The target was a DUF6389 family protein from Microbacteriaceae.

Target sequence: MDHTEYQSAVLTVLDGATTASSACVAAIHRATVNAGADVLIEVFVDQDVEGPFSVWVRFEGDHAVALDRELGDERELFSVIWGEEGWEPPVPPRPAGWSRQRLTEAIVAAVAAWVGPLIPAGTPAVHWEVAPHDGIVDGIAVGPVTA

Starting minibinder sequence: MSEEERKALGISEEQFNELVEALAEMIKNGAGYLASFKYVKEKTGLSLKDANELFKKVKMAAYPVERLRREAEEAQ

Folding the sequences together gives this model.
Amino acid sequence: MDHTEYQSAVLTVLDGATTASSACVAAIHRATVNAGADVLIEVFVDQDVEGPFSVWVRFEGDHAVALDRELGDERELFSVIWGEEGWEPPVPPRPAGWSRQRLTEAIVAAVAAWVGPLIPAGTPAVHWEVAPHDGIVDGIAVGPVTA
Amino acid sequence: MSEEERKALGISEEQFNELVEALAEMIKNGAGYLASFKYVKEKTGLSLKDANELFKKVKMAAYPVERLRREAEEAQ
């Protein structure tokens, strides 16, 4: 499976969470606009490099700790649980021959493509970025830009 | 995690904090999601449903702890 096919498969899984995550993104957007805080959308790829990941928001700036506490669980945009049948939702497994870096790059790209359209348009410019938790690849700026 | 949520799961504040510290160390040492989840479930004896609920909260609390430990080591 090439990286485009894998990204599309991951995006399909993320689309299953769009309704709940859109509400969370709206709450995060309102909080960061009011406080002027930057938004880091962190991707936590399973360290066994098997495919599962989670997506959490962290705020950056002077009010970051208070915002993290205020929003609590609304900072979780995507996660998996371990059910009787395995991971729920089932996440595409890592393609054969892919490194941890390649897998992380593909997941980060899919998350960026997924979350970008969810961020309300017409907002003041704050920095929104999708990035891996461990920095193995560069982050991708997202959000309501003039482009 | 709220005190009410924690009490509903039968988890003391001390037990929650111990899980957070242990999980942060496991993550720093490269533990994957399944090994981490199984640790929480086995340590607490909770049902699959309750263990997933607890794991979510412990993991959320553990990532900042792991990040600080990792950043401190990289700064040295």

All structures and binding outcomes described here were predicted by computation, and none was measured.

## Trial 1: A31T and Y33K

The loop substitution A31T, together with Y33K in helix 3, came out behind the starting design in the prediction. Lys33 kept a hydrogen bond to target Ser54 but lost the tyrosine's contacts with target Phe44, Pro52 and Phe53. Binder positions 27 and 31 also lost their backbone hydrogen bonds to target Gln47. Removing the ring from a largely nonpolar site may have been costly, although the substitutions were not tested separately.

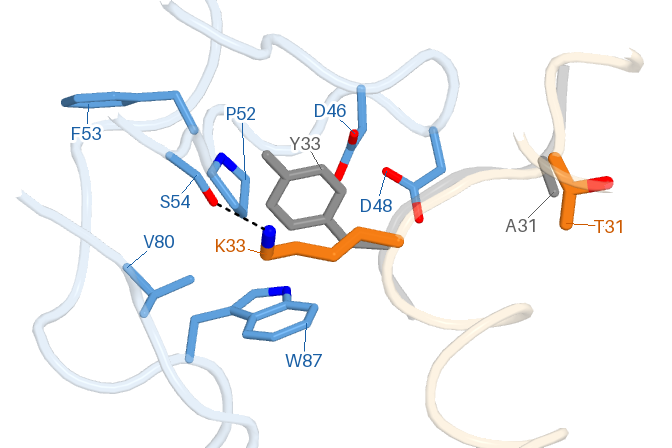
Y33K and A31T, with old side chains in gray, new ones in orange, and target Asp46, Asp48, Pro52, Phe53, Ser54, Val80 and Trp87 in blue. Dashes in these pictures mark polar contacts in a single prediction; the text follows the consensus of the predictions, so the two can differ.

## Trial 2: G32K

G32K, in the loop before helix 3, was predicted to diminish binding. Lys32 rested against target Asp48, which the glycine had only grazed, but binder Ala31 and Tyr33 lost backbone hydrogen bonds to target Gln47 and Asp46, respectively. The loop may need the flexibility of glycine to position its neighbors.

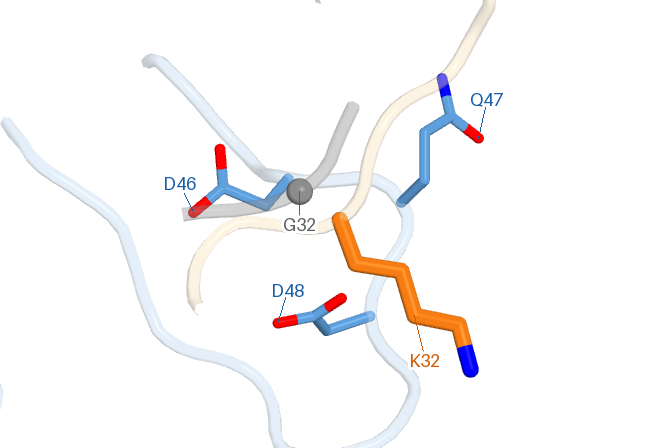
G32K beside target Asp46, Gln47 and Asp48.

## Trial 3: E66D

E66D, in helix 4, left predicted binding essentially unchanged and was not kept. Either acidic side chain only brushed target His133, so shortening it apparently mattered little.

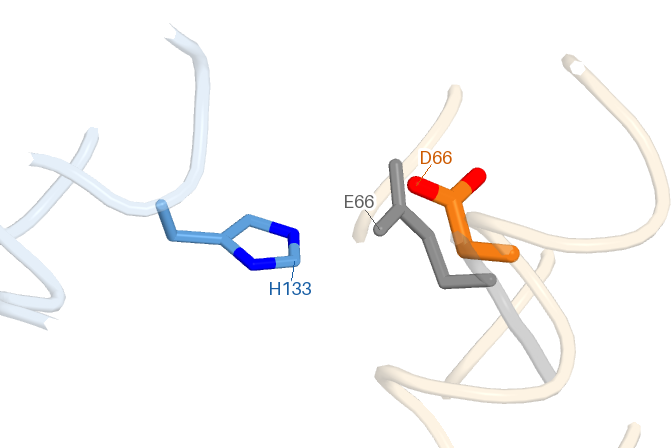
E66D with target His133.

## Trial 4: L48R

L48R, in helix 4, gave a predicted gain, and the variant became the best design so far. Arginine lay against target Gly83 and Glu84, as leucine had. Its positive charge may have suited the glutamate, though no salt bridge appeared. Elsewhere, binder Tyr33 shifted toward target Asp48, Ile81 and Trp82, and the backbone hydrogen bonds to target Asp46 and Gln47 were lost. These mixed changes did not clearly explain the gain.

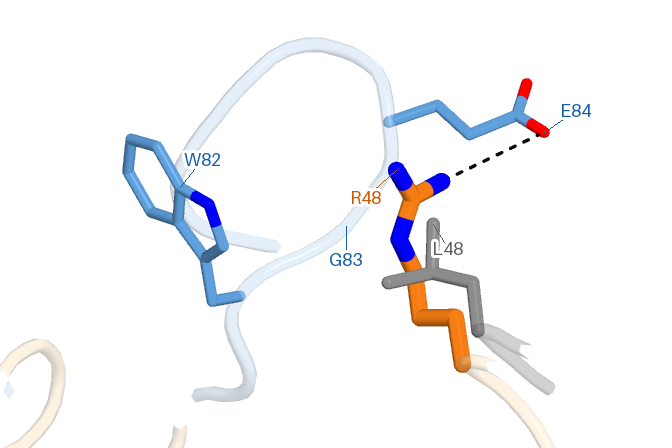
L48R beside target Trp82, Gly83 and Glu84.

## Trial 5: R70W

With R70W, late in helix 4, the variant came out level with the best design so far in the prediction and was set aside. Arg70 had only skimmed target His133, and Trp70 found no lasting partner. Contacts around binder residues 27 to 33 rearranged without apparent net benefit.

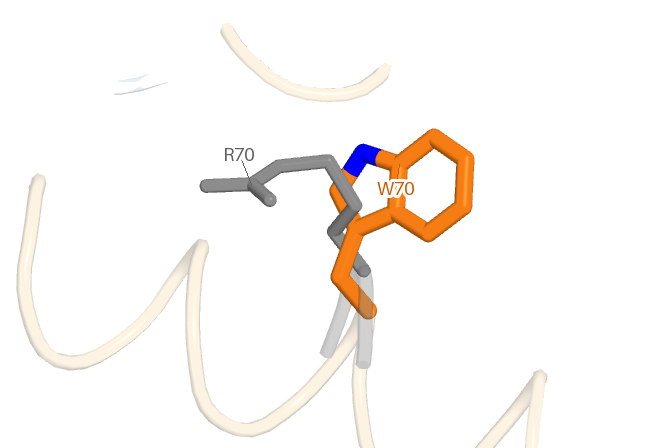
R70W, with the old binder laid onto the new pose and no target residue near enough to draw.

## Trial 6: R48L and M60R

Combining R48L and M60R in helix 4 made the design less likely to bind, by the model. Leu48 still touched target Gly83 and Glu84. Arg60 stayed against target Trp56 but, unlike methionine, brought a positive charge close to target Arg75. Repulsion there was a plausible cost, although it could not be separated from the effect of undoing L48R.

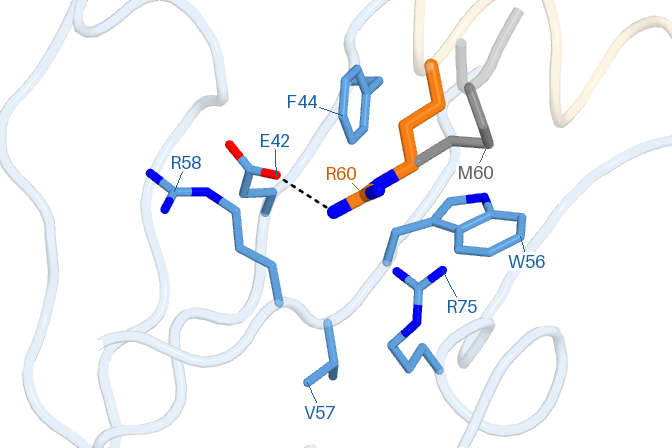
M60R among target Glu42, Phe44, Trp56, Val57, Arg58 and Arg75.

## Trial 7: K56E

K56E, in helix 4, produced a large predicted loss. Lys56 had formed a salt bridge with target Glu76, and reversing the charge probably replaced attraction with repulsion. The variant could not be placed reliably on the target, so its own contacts remained unknown.

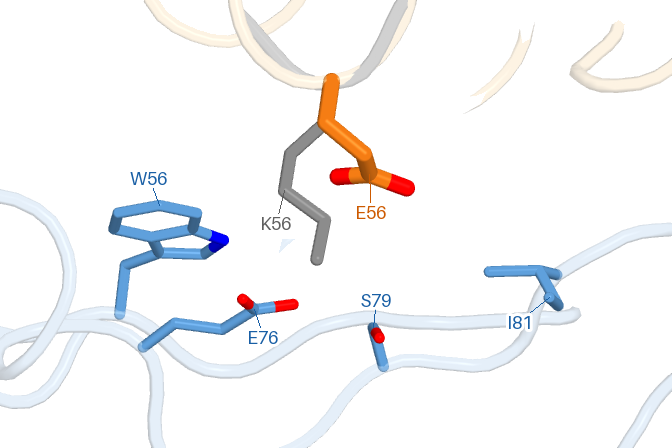
K56E laid onto the earlier design's pose, with target Trp56, Glu76, Ser79 and Ile81.

## Trial 8: Y33W

Y33W, in helix 3, was predicted to boost binding and was carried forward with Arg48. In the best design so far, Tyr33 had leaned against target Asp46, Ile81, Trp82 and Trp87. Tryptophan instead settled among target Phe44, Asp46, Pro52, Phe53, Ser54, Val80 and Trp87, much where tyrosine had sat in the starting design.

The backbone hydrogen bonds to target Asp46 and Gln47 returned, while those to target Asp48 disappeared, as did a salt bridge between binder Lys59 and target Asp46. The larger ring probably filled this aromatic-rich pocket more completely and steadied the adjoining loop.

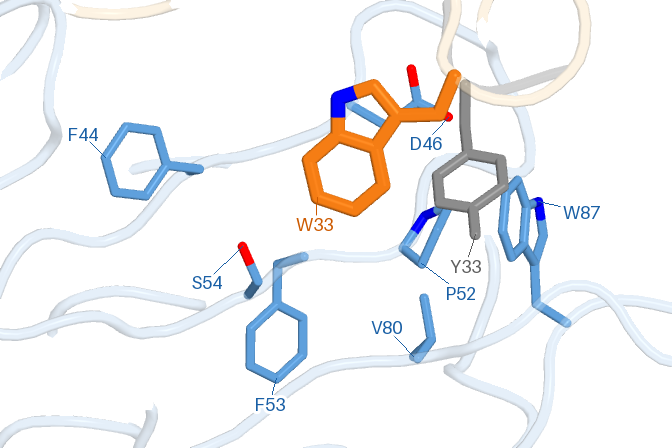
Y33W among target Phe44, Asp46, Pro52, Phe53, Ser54, Val80 and Trp87.

## Trial 9: A31L and Y63F

A31L in the loop and Y63F in helix 4 together came out behind in the prediction. Leu31 preserved the backbone hydrogen bond to target Gln47, and Phe63 met target Phe44 and His133 just as tyrosine had. The contacts did not explain the loss, which could have come from either substitution.

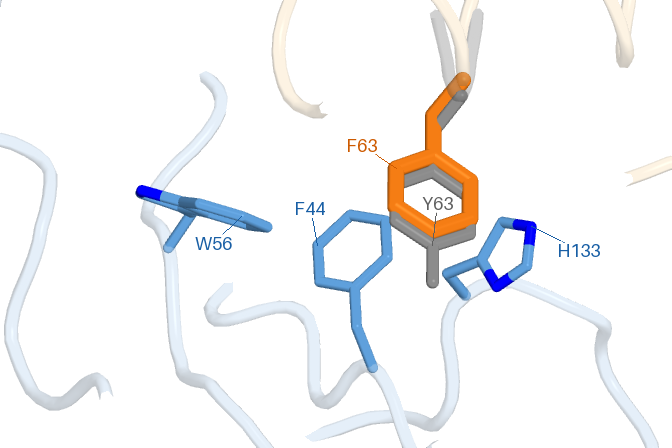
Y63F with target Phe44, Trp56 and His133.

## Trial 10: L34K

L34K, in helix 3, made no appreciable difference to predicted binding and was not retained. Lysine maintained leucine's contact with target Trp82, reached target Trp87 and formed a salt bridge with target Glu50. The cost of drawing a charged group partly out of water may have offset the added interactions.

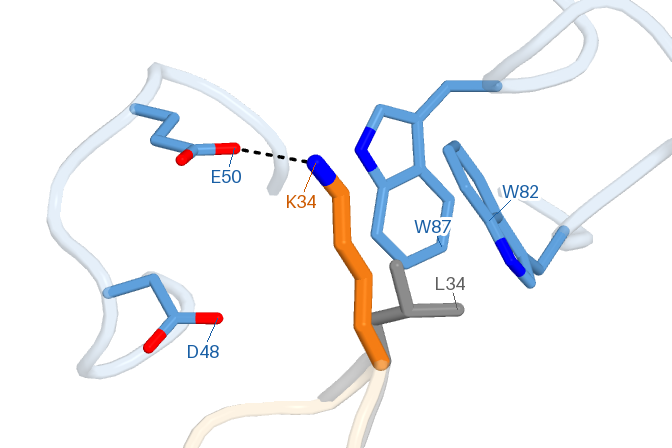
L34K with target Asp48, Glu50, Trp82 and Trp87.

## Trial 11: W33D

By the model, W33D in helix 3 made binding less likely. Aspartate kept the backbone hydrogen bond to target Asp46 but no longer reached target Phe44, Pro52, Phe53, Ser54 or Val80. It also placed a negative charge beside that same target aspartate. An emptied pocket and charge repulsion probably both contributed.

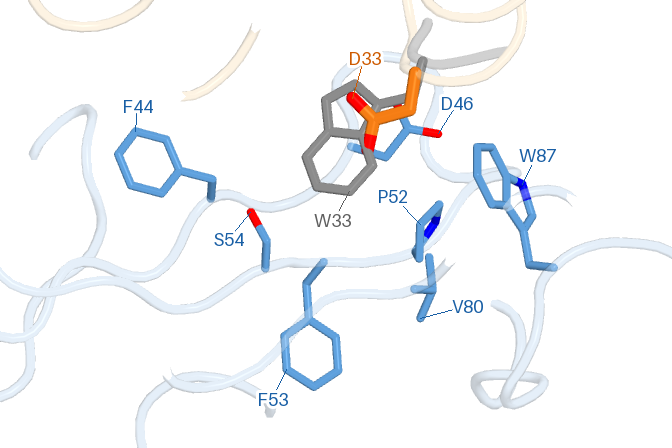
W33D among target Phe44, Asp46, Pro52, Phe53, Ser54, Val80 and Trp87.

## Trial 12: K59E and M60P

The adjacent helix 4 substitutions K59E and M60P came out far behind in the prediction. Position 59 remained in marginal contact with target Ser54. Pro60 still touched target Trp56 but lost methionine's contact with target Phe44, and the binder shifted on the target. Proline cannot donate the backbone hydrogen bond that a helix needs, so distortion was a likely cause, though the charge reversal at position 59 could also have contributed.

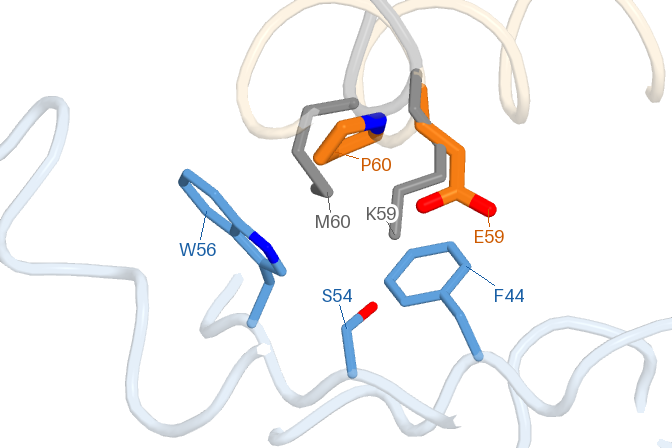
M60P and K59E with target Phe44, Ser54 and Trp56.

## Trial 13: K59P

K59P alone was predicted to diminish binding sharply. Lys59 had made only glancing contact with target Ser54, and losing it seemed too small a change to account for the outcome. More plausibly, proline disturbed the middle of helix 4, which carried much of the interface. New contacts from binder Phe55 to target Trp87 and from binder Lys56 to target Ile81 were consistent with a displaced helix.

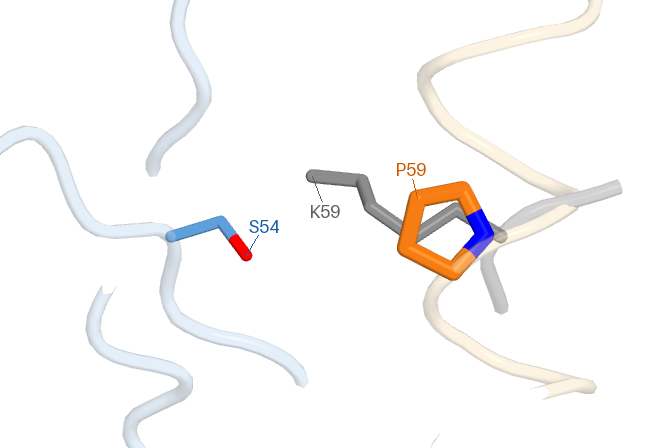
K59P with target Ser54.

## Trial 14: K28R and K59Q

K28R in helix 2 and K59Q in helix 4 together came out ahead in the prediction, and both entered the best design so far. Position 28 made no persistent target contact before or after, and Gln59 gave up lysine's faint contact with target Ser54. Further along helix 4, binder Arg67 gained a hydrogen bond to target His133. The benefit may therefore have been indirect, and it could not be assigned to either substitution.

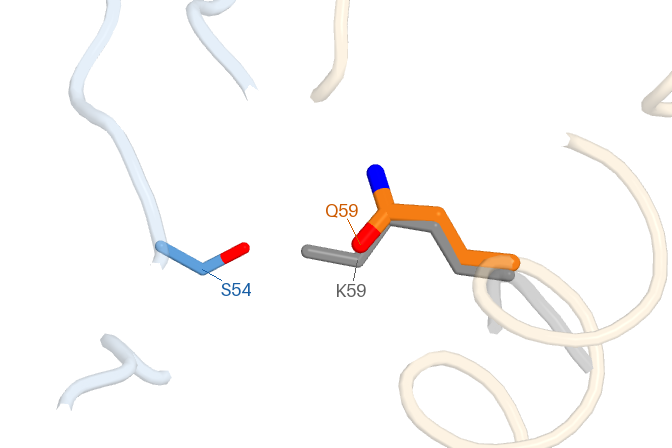
K59Q with target Ser54.

## Trial 15: E66M

A predicted loss followed E66M in helix 4. Glu66 had no lasting target contact in the best design so far, and methionine only grazed target His133, while neighboring binder Arg67 lost its hydrogen bond to that histidine. Since aspartate had been tolerated earlier, an acidic residue here may have helped to orient the arginine.

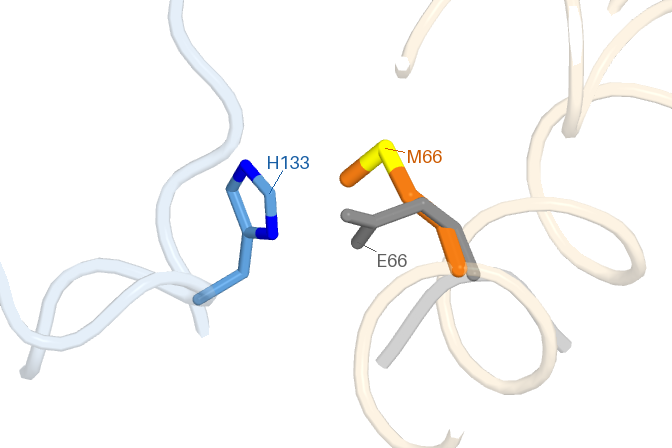
E66M with target His133.

## Trial 16: R48L

The helix 4 reversion R48L, now made alone, was about neutral in the prediction, and Arg48 stayed. Arginine had spanned target Trp82, Gly83 and Glu84, whereas leucine touched only the glycine. Binder Asn52 gained contact with target Trp82, possibly compensating. The earlier advantage of arginine thus appeared to depend on the rest of the design.

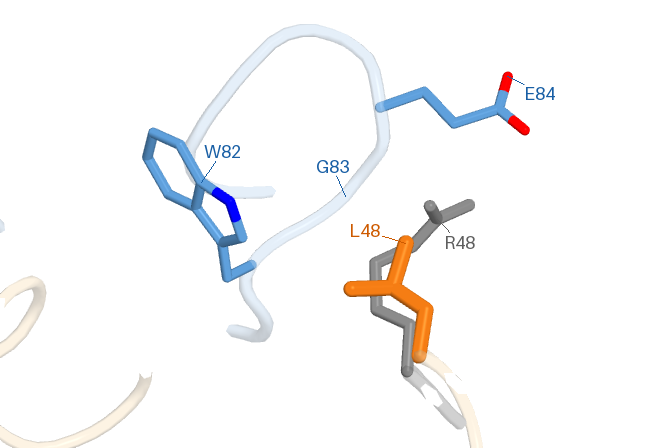
R48L beside target Trp82, Gly83 and Glu84.

## Trial 17: Y63S

Y63S, in helix 4, made the design far less likely to bind, by the model. Serine still touched target Phe44 but lost tyrosine's contact with target His133. In addition, binder Met60 parted from target Phe44, and binder Arg67 lost its hydrogen bond to target His133. The aromatic ring had probably supported this whole patch of the interface.

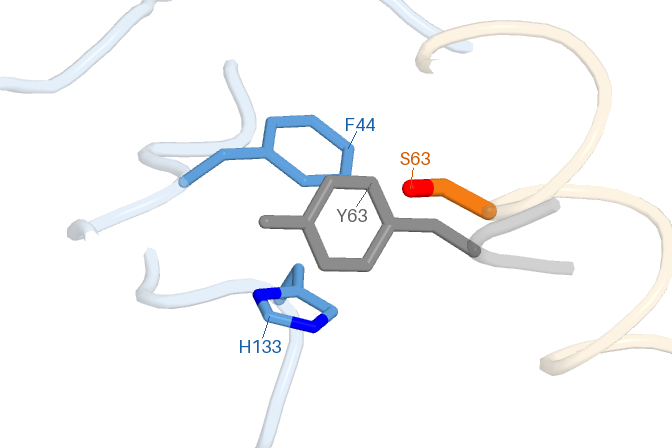
Y63S with target Phe44 and His133.

## Final design

The best design overall came from trial 14 and carried K28R, Y33W, L48R and K59Q. It came out far ahead of the starting design in the prediction, and its interface was modelled with confidence.

Final sequence: MSEEERKALGISEEQFNELVEALAEMIRNGAGWLASFKYVKEKTGLSRKDANELFKKVQMAAYPVERLRREAEEAQ

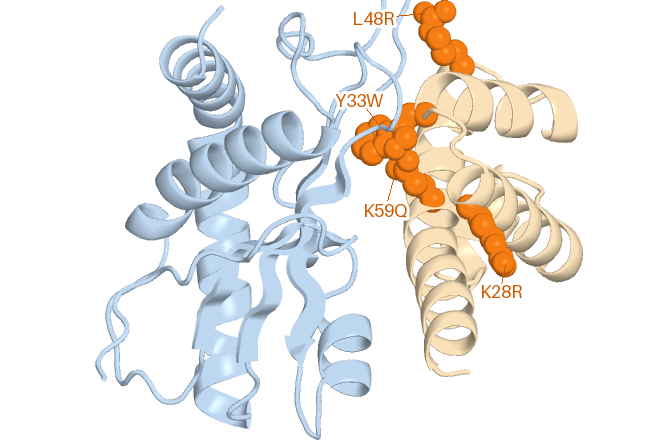
The whole final complex, with the target in pale blue, the binder in pale orange and the side chains that differ from the start as orange spheres.

## What the predictions favored

The predictions favored a large aromatic residue at binder position 33, in the pocket lined by target Phe44, Pro52, Phe53, Val80 and Trp87. Tryptophan was the best of those tried. Beside it, glycine was preferred to lysine at position 32, and binder residues 27, 31 and 33 made backbone hydrogen bonds to target Gln47 or Asp46. Binder Leu34 and Phe37 covered target Trp82, with lysine also acceptable at position 34.

Along helix 4, the favored pattern was a positive side chain at position 56 facing target Glu76, nonpolar methionine at 60 against target Phe44 and Trp56, and tyrosine at 63 against target Phe44 and His133. Single substitutions supported the roles of positions 56 and 63, whereas position 60 was changed only in combination. Binder Asn52 hydrogen-bonded to the backbone of target Trp82, and binder Lys57 and Arg67 paired with target Asp73 and Glu42, but these positions were never varied. Arginine at binder position 48 helped in one background and was dispensable in another, and either acidic residue served at 66.

The predictions argued against negative charge at binder positions 33 and 56, a small side chain at 63, methionine at 66 and, less certainly, positive charge at 33 or 60. They also strongly disfavored introducing proline around positions 59 and 60 of helix 4, even where the replaced side chain scarcely met the target.